Fitting a two-helix minibinder to a pentapeptide repeat protein from Gimesia

The chemical problem here is a site with two characters. The target is a pentapeptide repeat-containing protein from Gimesia, and the patch in question pairs a greasy helical surface, rich in leucine and isoleucine, with loops full of aspartate, glutamate, asparagine and exposed backbone. A binder has to bury oil on one side and satisfy charge and polarity on the other, without letting either job spoil the other. The binder is a 72-residue minibinder that does this with two helices. Nobody has made or assayed any of these proteins: the structures and the effects on binding are all computed.

Target sequence: MLIAACFPDLQNGNIASISDILRETRMAIPEHEAVVRQGAKSLSLWRMSHPQVKLNLKEADLSGLDLYKIRLRKADLRDANLFRTNLSCADLSEADLSGANLCDADLMCTNLSGANLTGADFSNANLIETDFSWADLSDGNLENAILKNINLNHAIGVDLSTITVDAVAENKTEPPVLRQK
Starting binder sequence: SKEELEEMLAEAKYILKRAKAIEAKAAREAEEARGGSKRERRRAQRELPKRRRSVKRALVLVMLLMMQLMQQ

Structure prediction before any mutation:
Amino acid sequence: MLIAACFPDLQNGNIASISDILRETRMAIPEHEAVVRQGAKSLSLWRMSHPQVKLNLKEADLSGLDLYKIRLRKADLRDANLFRTNLSCADLSEADLSGANLCDADLMCTNLSGANLTGADFSNANLIETDFSWADLSDGNLENAILKNINLNHAIGVDLSTITVDAVAENKTEPPVLRQK
Amino acid sequence: SKEELEEMLAEAKYILKRAKAIEAKAAREAEEARGGSKRERRRAQRELPKRRRSVKRALVLVMLLMMQLMQQ
Repeated sequence: MLIAACFPDLQNGNIASISDILRETRMAIPEHEAVVRQGAKSLSLWRMSHPQVKLNLKEADLSGLDLYKIRLRKADLRDANLFRTNLSCADLSEADLSGANLCDADLMCTNLSGANLTGADFSNANLIETDFSWADLSDGNLENAILKNINLNHAIGVDLSTITVDAVAENKTEPPVLRQK
Repeated sequence: SKEELEEMLAEAKYILKRAKAIEAKAAREAEEARGGSKRERRRAQRELPKRRRSVKRALVLVMLLMMQLMQQ
């Protein structure tokens, strides 16, 4: 029962299935977390010798950091703690931020296009001029977020009944795609 | 193979150790937040359960690997 609750798809005793479970249980790679914690400049230097490495920051504690303009495109940030983190002007396009804690984060002018934001918590976040185009916001929390001039083109999972006209960028002509059941 | 399972178990134990350290930090932050604002308490309330789930998953994986090794 406990194993089934944590790993419902386990094929009993199969080493390949256990290998997959181990891979999905892995957390942030310490070297990746360490270089990101040092900020955008350090990450850029690190990438000169690691040009094709996809950052694994799953469940990393990056709270309170100054990550201004950091480039985290396609990074794995599932369930990461980004509480009160400065991510203004960052590139998080196509990142996996599902379940991430972005409460009180500064995301002004941040590129979140194509990101997986399923279940992400943006409560009280600064989302001024944030690009959510093509992002999946299903089950996200936007309570008390500052939503001005955001791009929602082709975004999924946004409850438009809670988004004011002032929140959407003035020259956007396409409504977001709604995934309502 | 037994050797593959032992390597997986060693890695799973390492993951468990890391998850426990992160959970302990979240628990300390949750205790500190008890005197804080309503907003701070809600955030701590969200963080700690996530880290406890990570510990639970890592622990179950360790137990699963130990059981598989006993069958070898």

In the starting model, the binder's first helix lays Leu5, Met8 and Ile15 along the target's Ile15, Ile18, Leu22 and Thr25, with Glu11 paired to Arg26 and Arg18 reaching the loop at Met27 and Ala28. The second helix puts arginines against the acidic loops, then ends in a greasy stretch around Leu61, Leu64 and Leu65. This starting design was the first reference; each trial mutated the current reference, which changed only when a variant was predicted to beat it.

Trial 1 was arginine 39 to histidine, on the second helix. In silico, the variant's affinity was on par with the reference. Arg39 had only lain against the target's Asn124. His39 kept that contact and added hydrogen bonds to Asp104 and Asn124. Elsewhere, the binder's Leu5 and Leu64 lost their contacts with the target's Ile15 and Ile18, which may have offset the polar gain. The reference kept Arg39.

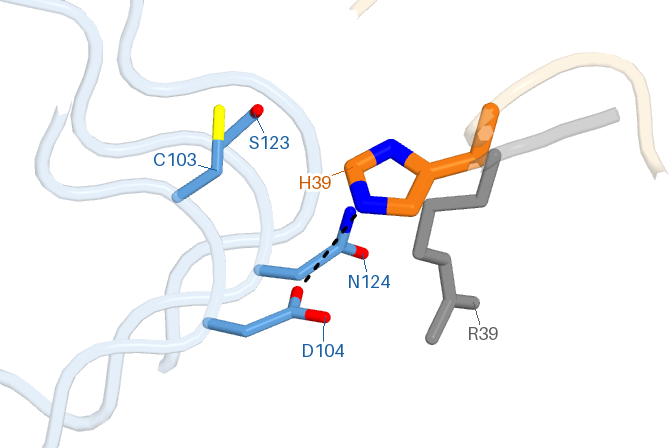
Arginine 39 to histidine, with the old side chain in gray, the new one in orange and the target's Cys103, Asp104, Ser123 and Asn124 in blue. In every panel, a dashed line is a polar contact in that particular model; the discussion ignores those that don't recur across predictions.

Trial 2 combined methionine 8 to glutamine with glutamine 68 to glutamate. Judged against the reference, the double variant's predicted hold on the target was neither firmer nor looser. Met8, on the first helix, had covered the target's Ile18, Ser19 and Leu22; Gln8 kept only Leu22. Residue 68, near the end of the second helix, stayed against Ile18 in either form. Small shifts among neighboring leucines and Val60 went both ways, so the contacts show no clear net change. The reference stood.

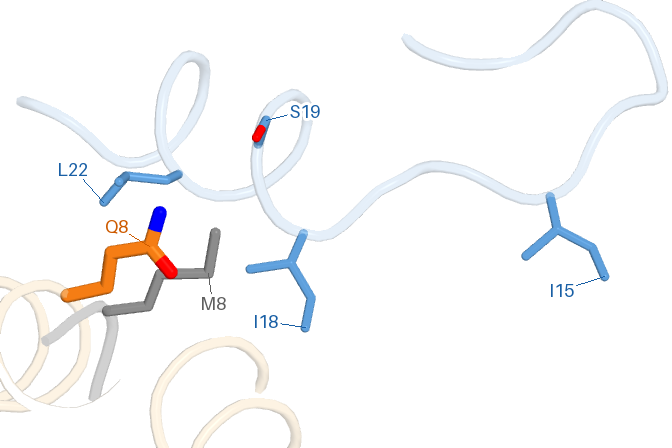
Methionine 8 to glutamine, from the double variant, near the target's Ile15, Ile18, Ser19 and Leu22.

Trial 3 was methionine 8 to glutamine alone. Engineered into the reference, the mutation was predicted to preserve binding. Again Gln8 touched only the target's Leu22, where Met8 had also reached Ile18 and Ser19. The binder's Leu61 picked up Ile21 and its Leu64 picked up Ile3, which perhaps made up for the smaller greasy contact at position 8. The reference was unchanged.

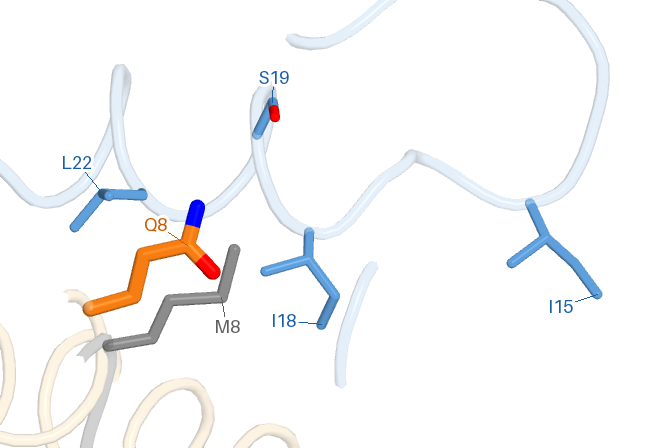
Methionine 8 to glutamine as a single mutation, with the target's Ile15, Ile18, Ser19 and Leu22.

Trial 4 was arginine 52 to serine, on the second helix. For this binder, the mutation was predicted to be binding-neutral. Arg52 had no lasting contact with the target, and neither did Ser52. A long charged side chain was exchanged for a short polar one, but with nothing of the target in reach, there was little at the interface to gain or lose. Arg52 stayed in the reference.

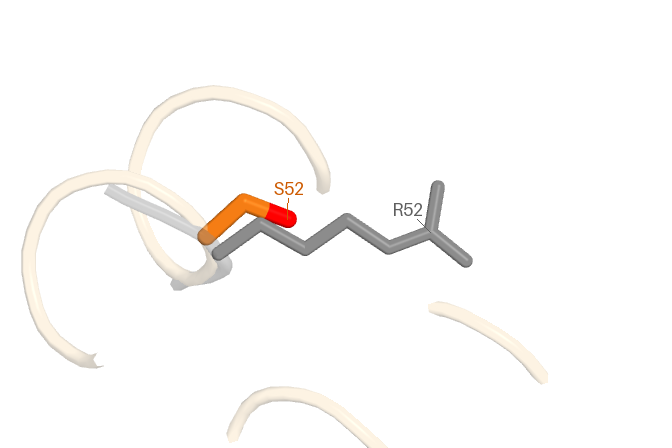
Arginine 52 to serine, a position with no target residue close enough to be drawn.

Trial 5 was serine 54 to arginine, also on the second helix. If this variant is tested, it should come out behind the reference. Ser54 had made one modest hydrogen bond to the target's Glu59. Arg54 did more on paper: a salt bridge with Glu59, hydrogen bonds to the backbone of Thr25 and Arg26, and contact with Thr25. But it also brought its positive charge close to the target's Lys58, and that repulsion is a plausible cost. The reference kept Ser54.

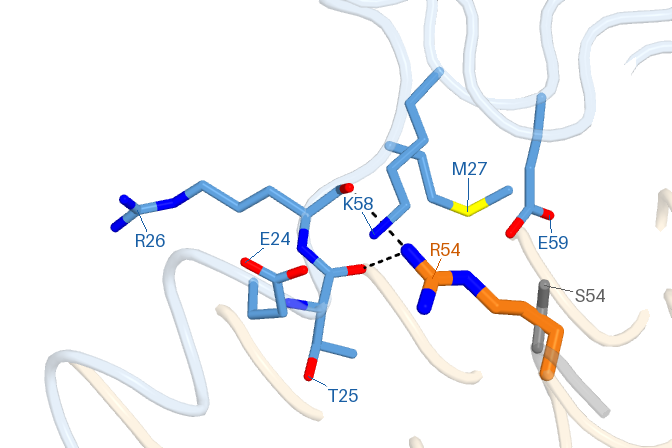
Serine 54 to arginine, with the target's Glu24, Thr25, Arg26, Met27, Lys58 and Glu59.

Trial 6 was lysine 38 to arginine, at the start of the second helix. In silico, the variant's affinity was on par with the reference. Neither side chain held a steady contact with the target, and both are positively charged, so a small effect is unsurprising. The binder's Arg42 lost its salt bridge with the target's Glu143 in this model, without a visible penalty. Lys38 remained.

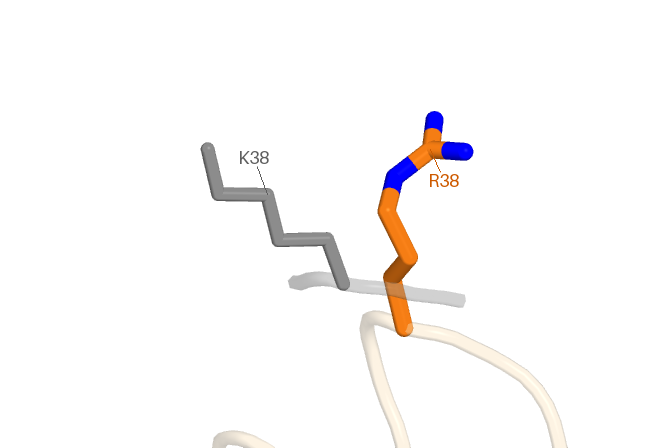
Lysine 38 to arginine, a position with no target residue close enough to be drawn.

Trial 7 was leucine 61 to tyrosine, in the greasy stretch of the second helix. Judged against the reference, the variant's predicted hold on the target was far looser. Leu61 had nestled against the target's Phe7, Leu22 and Thr25. With Tyr61, the model could no longer place the side chain reliably against the target. The likeliest reason is size: a bulky aromatic ring may not fit where a leucine did. The reference kept Leu61.

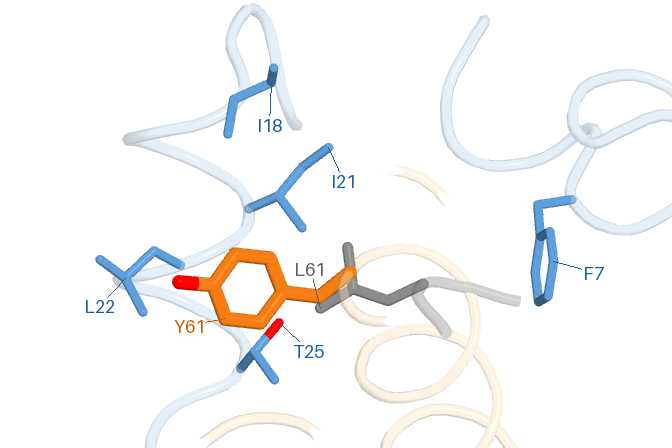
Leucine 61 to tyrosine, with the target's Phe7, Ile18, Ile21, Leu22 and Thr25.

Trial 8 was leucine 5 to isoleucine, near the start of the first helix. Engineered into the reference, the mutation was predicted to preserve binding. Leu5 had rested on the target's Ile15, and Ile5 did the same. The two side chains are equally greasy and have the same number of atoms, which fits the lack of change. Leu5 stayed.

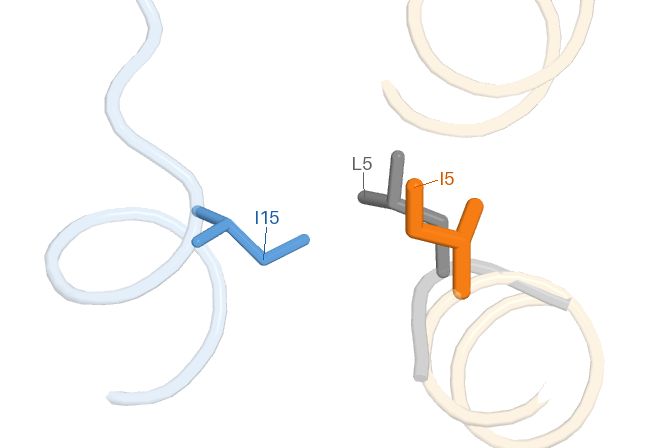
Leucine 5 to isoleucine, with the target's Ile15.

Trial 9 paired lysine 25 to arginine with leucine 61 to phenylalanine. For this binder, the combination was predicted to hinder binding severely. Lys25, on the first helix, had formed a salt bridge with the target's Asp61, while Leu61 had its contacts with Phe7, Leu22 and Thr25. Neither new side chain could be positioned with confidence. Arginine keeps the positive charge, so the larger ring at 61 is the likelier suspect, especially after tyrosine there, but this pair doesn't separate the two. The reference was retained.

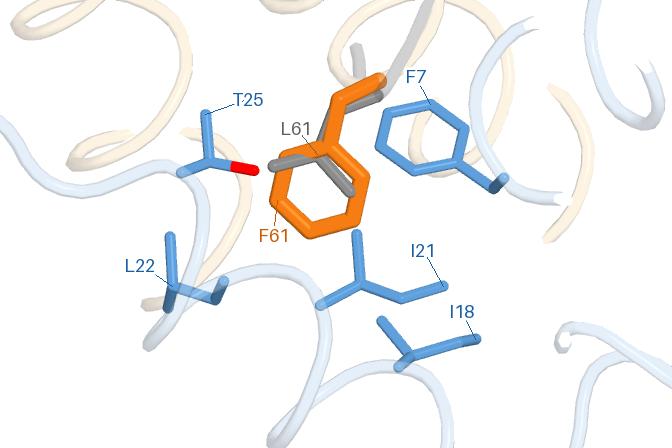
Leucine 61 to phenylalanine, from the double variant, with the target's Phe7, Ile18, Ile21, Leu22 and Thr25.

Trial 10 was proline 49 to alanine, within the second helix. If this variant is tested, it should come out ahead of the reference. Residue 49 had no steady contact with the target before or after. Nearby, the binder's Glu47 gained a hydrogen bond to the target's Asn81 and Lys56 gained contact with Leu2, while Arg42 lost its salt bridge with Glu143. Proline fits poorly inside a helix and alanine fits well, so a better-formed helix may be the reason. Ala49 was carried forward into the new reference.

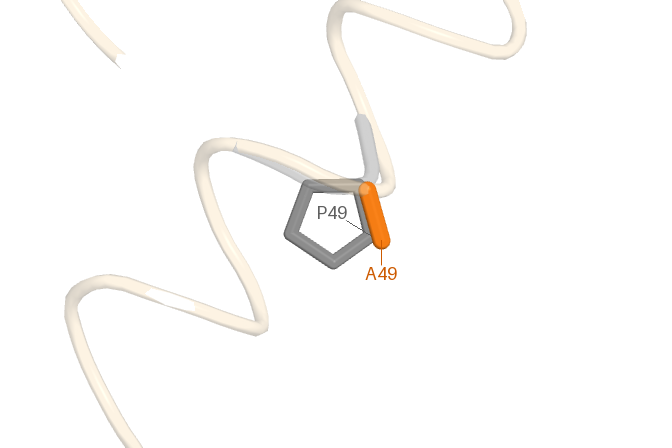
Proline 49 to alanine, a position with no target residue close enough to be drawn.

Trial 11 put isoleucine 15 to lysine and leucine 65 to methionine into the Ala49 reference. In silico, the double variant's affinity declined steeply relative to the reference. The binder's Ile15, on the first helix, had covered the target's Thr25, Arg26 and Met27, and Leu65, on the second, had touched Ile18. Neither replacement could be placed dependably. A lysine beside the target's Arg26 would bring like charges together, a likely problem, though the share owed to Met65 is unknown. The reference didn't move.

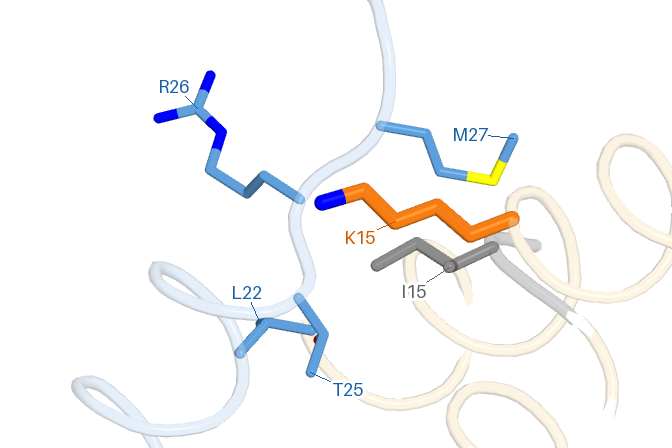
Isoleucine 15 to lysine, from the double variant, with the target's Leu22, Thr25, Arg26 and Met27.

Trial 12 tried isoleucine 15 to leucine with leucine 65 to phenylalanine. Judged against the reference, the double variant's predicted hold on the target was far looser. The same contacts were at stake, with Thr25, Arg26 and Met27 at position 15 and Ile18 at position 65, and again neither new side chain settled into a trustworthy position. Both replacements are greasy, so lost hydrophobicity doesn't explain this, and the contacts don't say which mutation was responsible. Ile15 and Leu65 stayed.

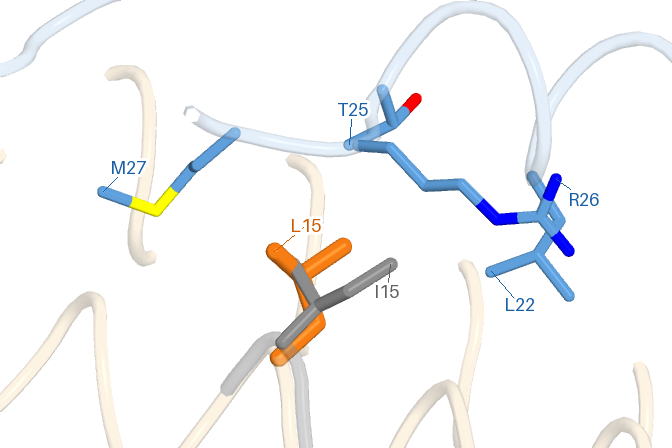
Isoleucine 15 to leucine, from the double variant, with the target's Leu22, Thr25, Arg26 and Met27.

Trial 13 was arginine 18 to leucine, on the first helix. Engineered into the reference, the mutation was predicted to loosen binding to the target drastically. Arg18 had lain against the target's Met27 and hydrogen-bonded to the backbone of Ala28. Leu18 held no steady contact at all, and the binder's Arg57 also lost its hydrogen bond to the backbone of Cys6. Leucine's side chain cannot hydrogen-bond, which probably accounts for part of the loss. Arg18 stayed.

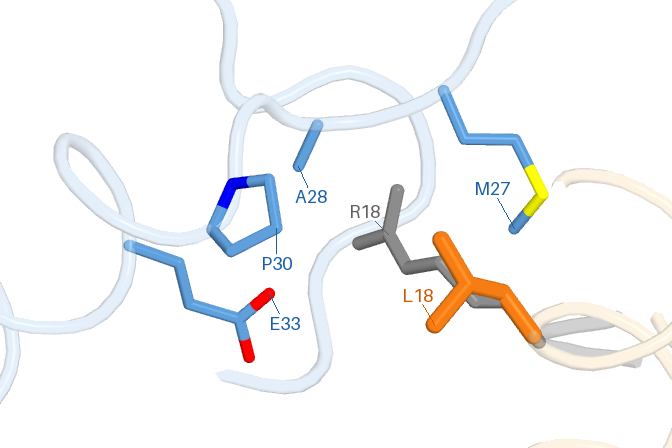
Arginine 18 to leucine, with the target's Met27, Ala28, Pro30 and Glu33.

Trial 14 returned to methionine 8 to glutamine, now alongside Ala49. For this binder, the mutation was again predicted to be binding-neutral. Gln8 kept the target's Leu22 and gave up Ile18 and Ser19, as before. The binder's Arg57 gained a salt bridge with Glu59, but lost its hydrogen bond to the Cys6 backbone, and two outlying contacts near the end of the target chain disappeared. The gain and losses may roughly cancel. Met8 remained.

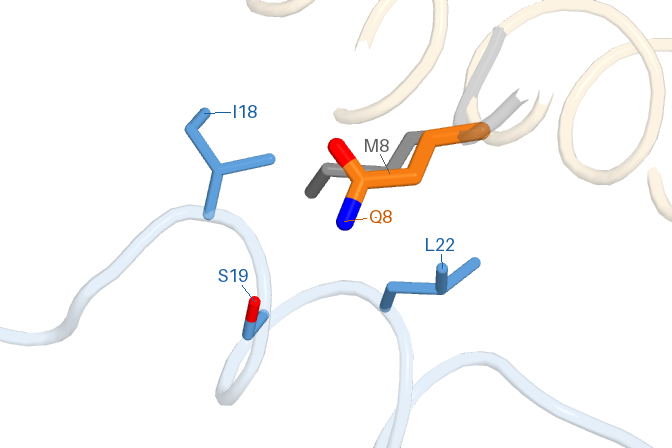
Methionine 8 to glutamine in the Ala49 background, with the target's Ile18, Ser19 and Leu22.

Trial 15 was alanine 19 to valine, on the first helix. If this variant is tested, it should come out level with the reference. Ala19 had only grazed the target's Met27, whereas the larger Val19 made proper contact with it. At the same time, the binder's Ile15 lost its own contact with Met27, so one greasy contact seems to have replaced another. Ala19 was kept.

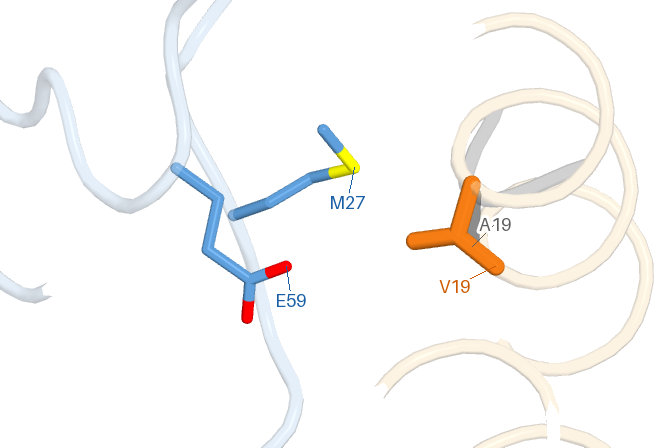
Alanine 19 to valine, with the target's Met27 and Glu59.

Trial 16 joined glutamate 11 to arginine with arginine 18 to proline, both on the first helix. In silico, the double variant's affinity declined steeply relative to the reference. Glu11 had held a salt bridge with the target's Arg26 and touched Leu22; Arg18 had its contacts at Met27 and Ala28. Neither new residue could be placed with confidence. Arg11 would face Arg26 with the same charge, and position 18 had already proved sensitive, so either change could be to blame. The reference stood.

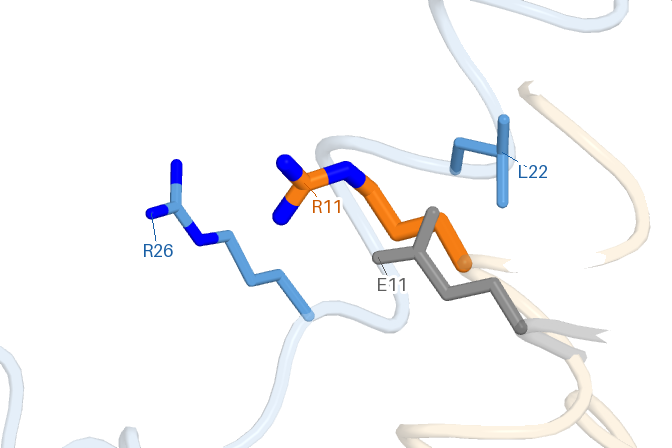
Glutamate 11 to arginine, from the double variant, with the target's Leu22 and Arg26.

Trial 17 combined arginine 39 to histidine with alanine 44 to threonine, both on the second helix. Judged against the reference, the double variant's predicted hold on the target was firmer. Arg39 had contacted and hydrogen-bonded to the target's Asn124; His39 kept both, and added a hydrogen bond to Asp104 and contact with Cys103. Residue 44 had no steady contact in either form, but the binder's Arg42 gained a salt bridge with Asp121. The added polar contacts may explain the gain, though the pair must share the credit. Both mutations were carried forward.

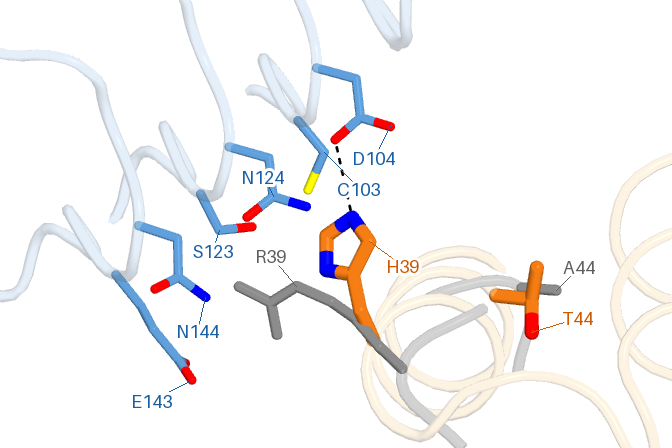
Arginine 39 to histidine and alanine 44 to threonine, with the target's Cys103, Asp104, Ser123, Asn124, Glu143 and Asn144.

That last variant, carrying Ala49, His39 and Thr44, was the best overall, and it was predicted to bind far better than the starting design.

Final binder sequence: SKEELEEMLAEAKYILKRAKAIEAKAAREAEEARGGSKHERRRTQRELAKRRRSVKRALVLVMLLMMQLMQQ

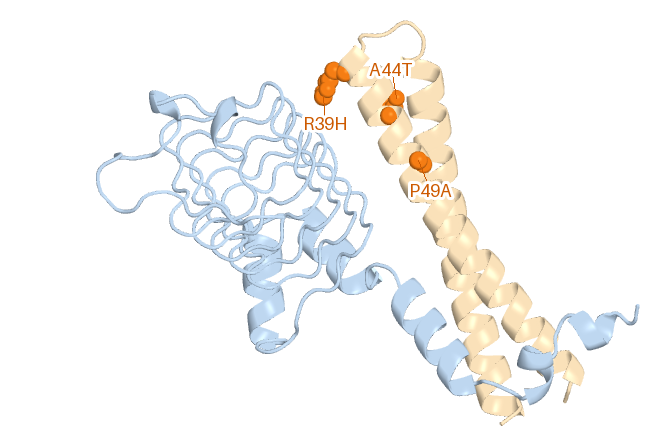
The whole final complex, with the target in pale blue, the binder in pale orange and the side chains that differ from the start as orange spheres.

What does this target want from a binder? On the greasy side, the predictions favor leucine at 61, facing the target's Leu22 and Thr25; tyrosine failed there alone, and phenylalanine failed in company. They also favor leaving Ile15 and Leu65 alone, though those two were only ever changed together, so their separate importance is unsettled. Positions 5 and 8 are more forgiving: isoleucine served at 5, and glutamine at 8.

On the polar side, Arg18 stands out. It needs a long side chain that can hydrogen-bond to the Ala28 backbone, and leucine was no substitute. Glu11 suits the target's Arg26, and reversing its charge looks unwise, although that was tried only alongside a change at 18. Small, polar Ser54 was preferred to arginine, a warning against adding positive charge near Lys58. The acidic loops welcome basic residues such as Arg42, Arg46 and Arg51, which pair with Asp121 and Glu59 in the final model.

Residues that never touch the target can still matter. Replacing proline 49 inside the second helix was predicted to help, while changes at 38 and 52 made no difference. Histidine 39 was neutral alone in the original background and part of a gain later with Thr44, so its value may depend on its surroundings.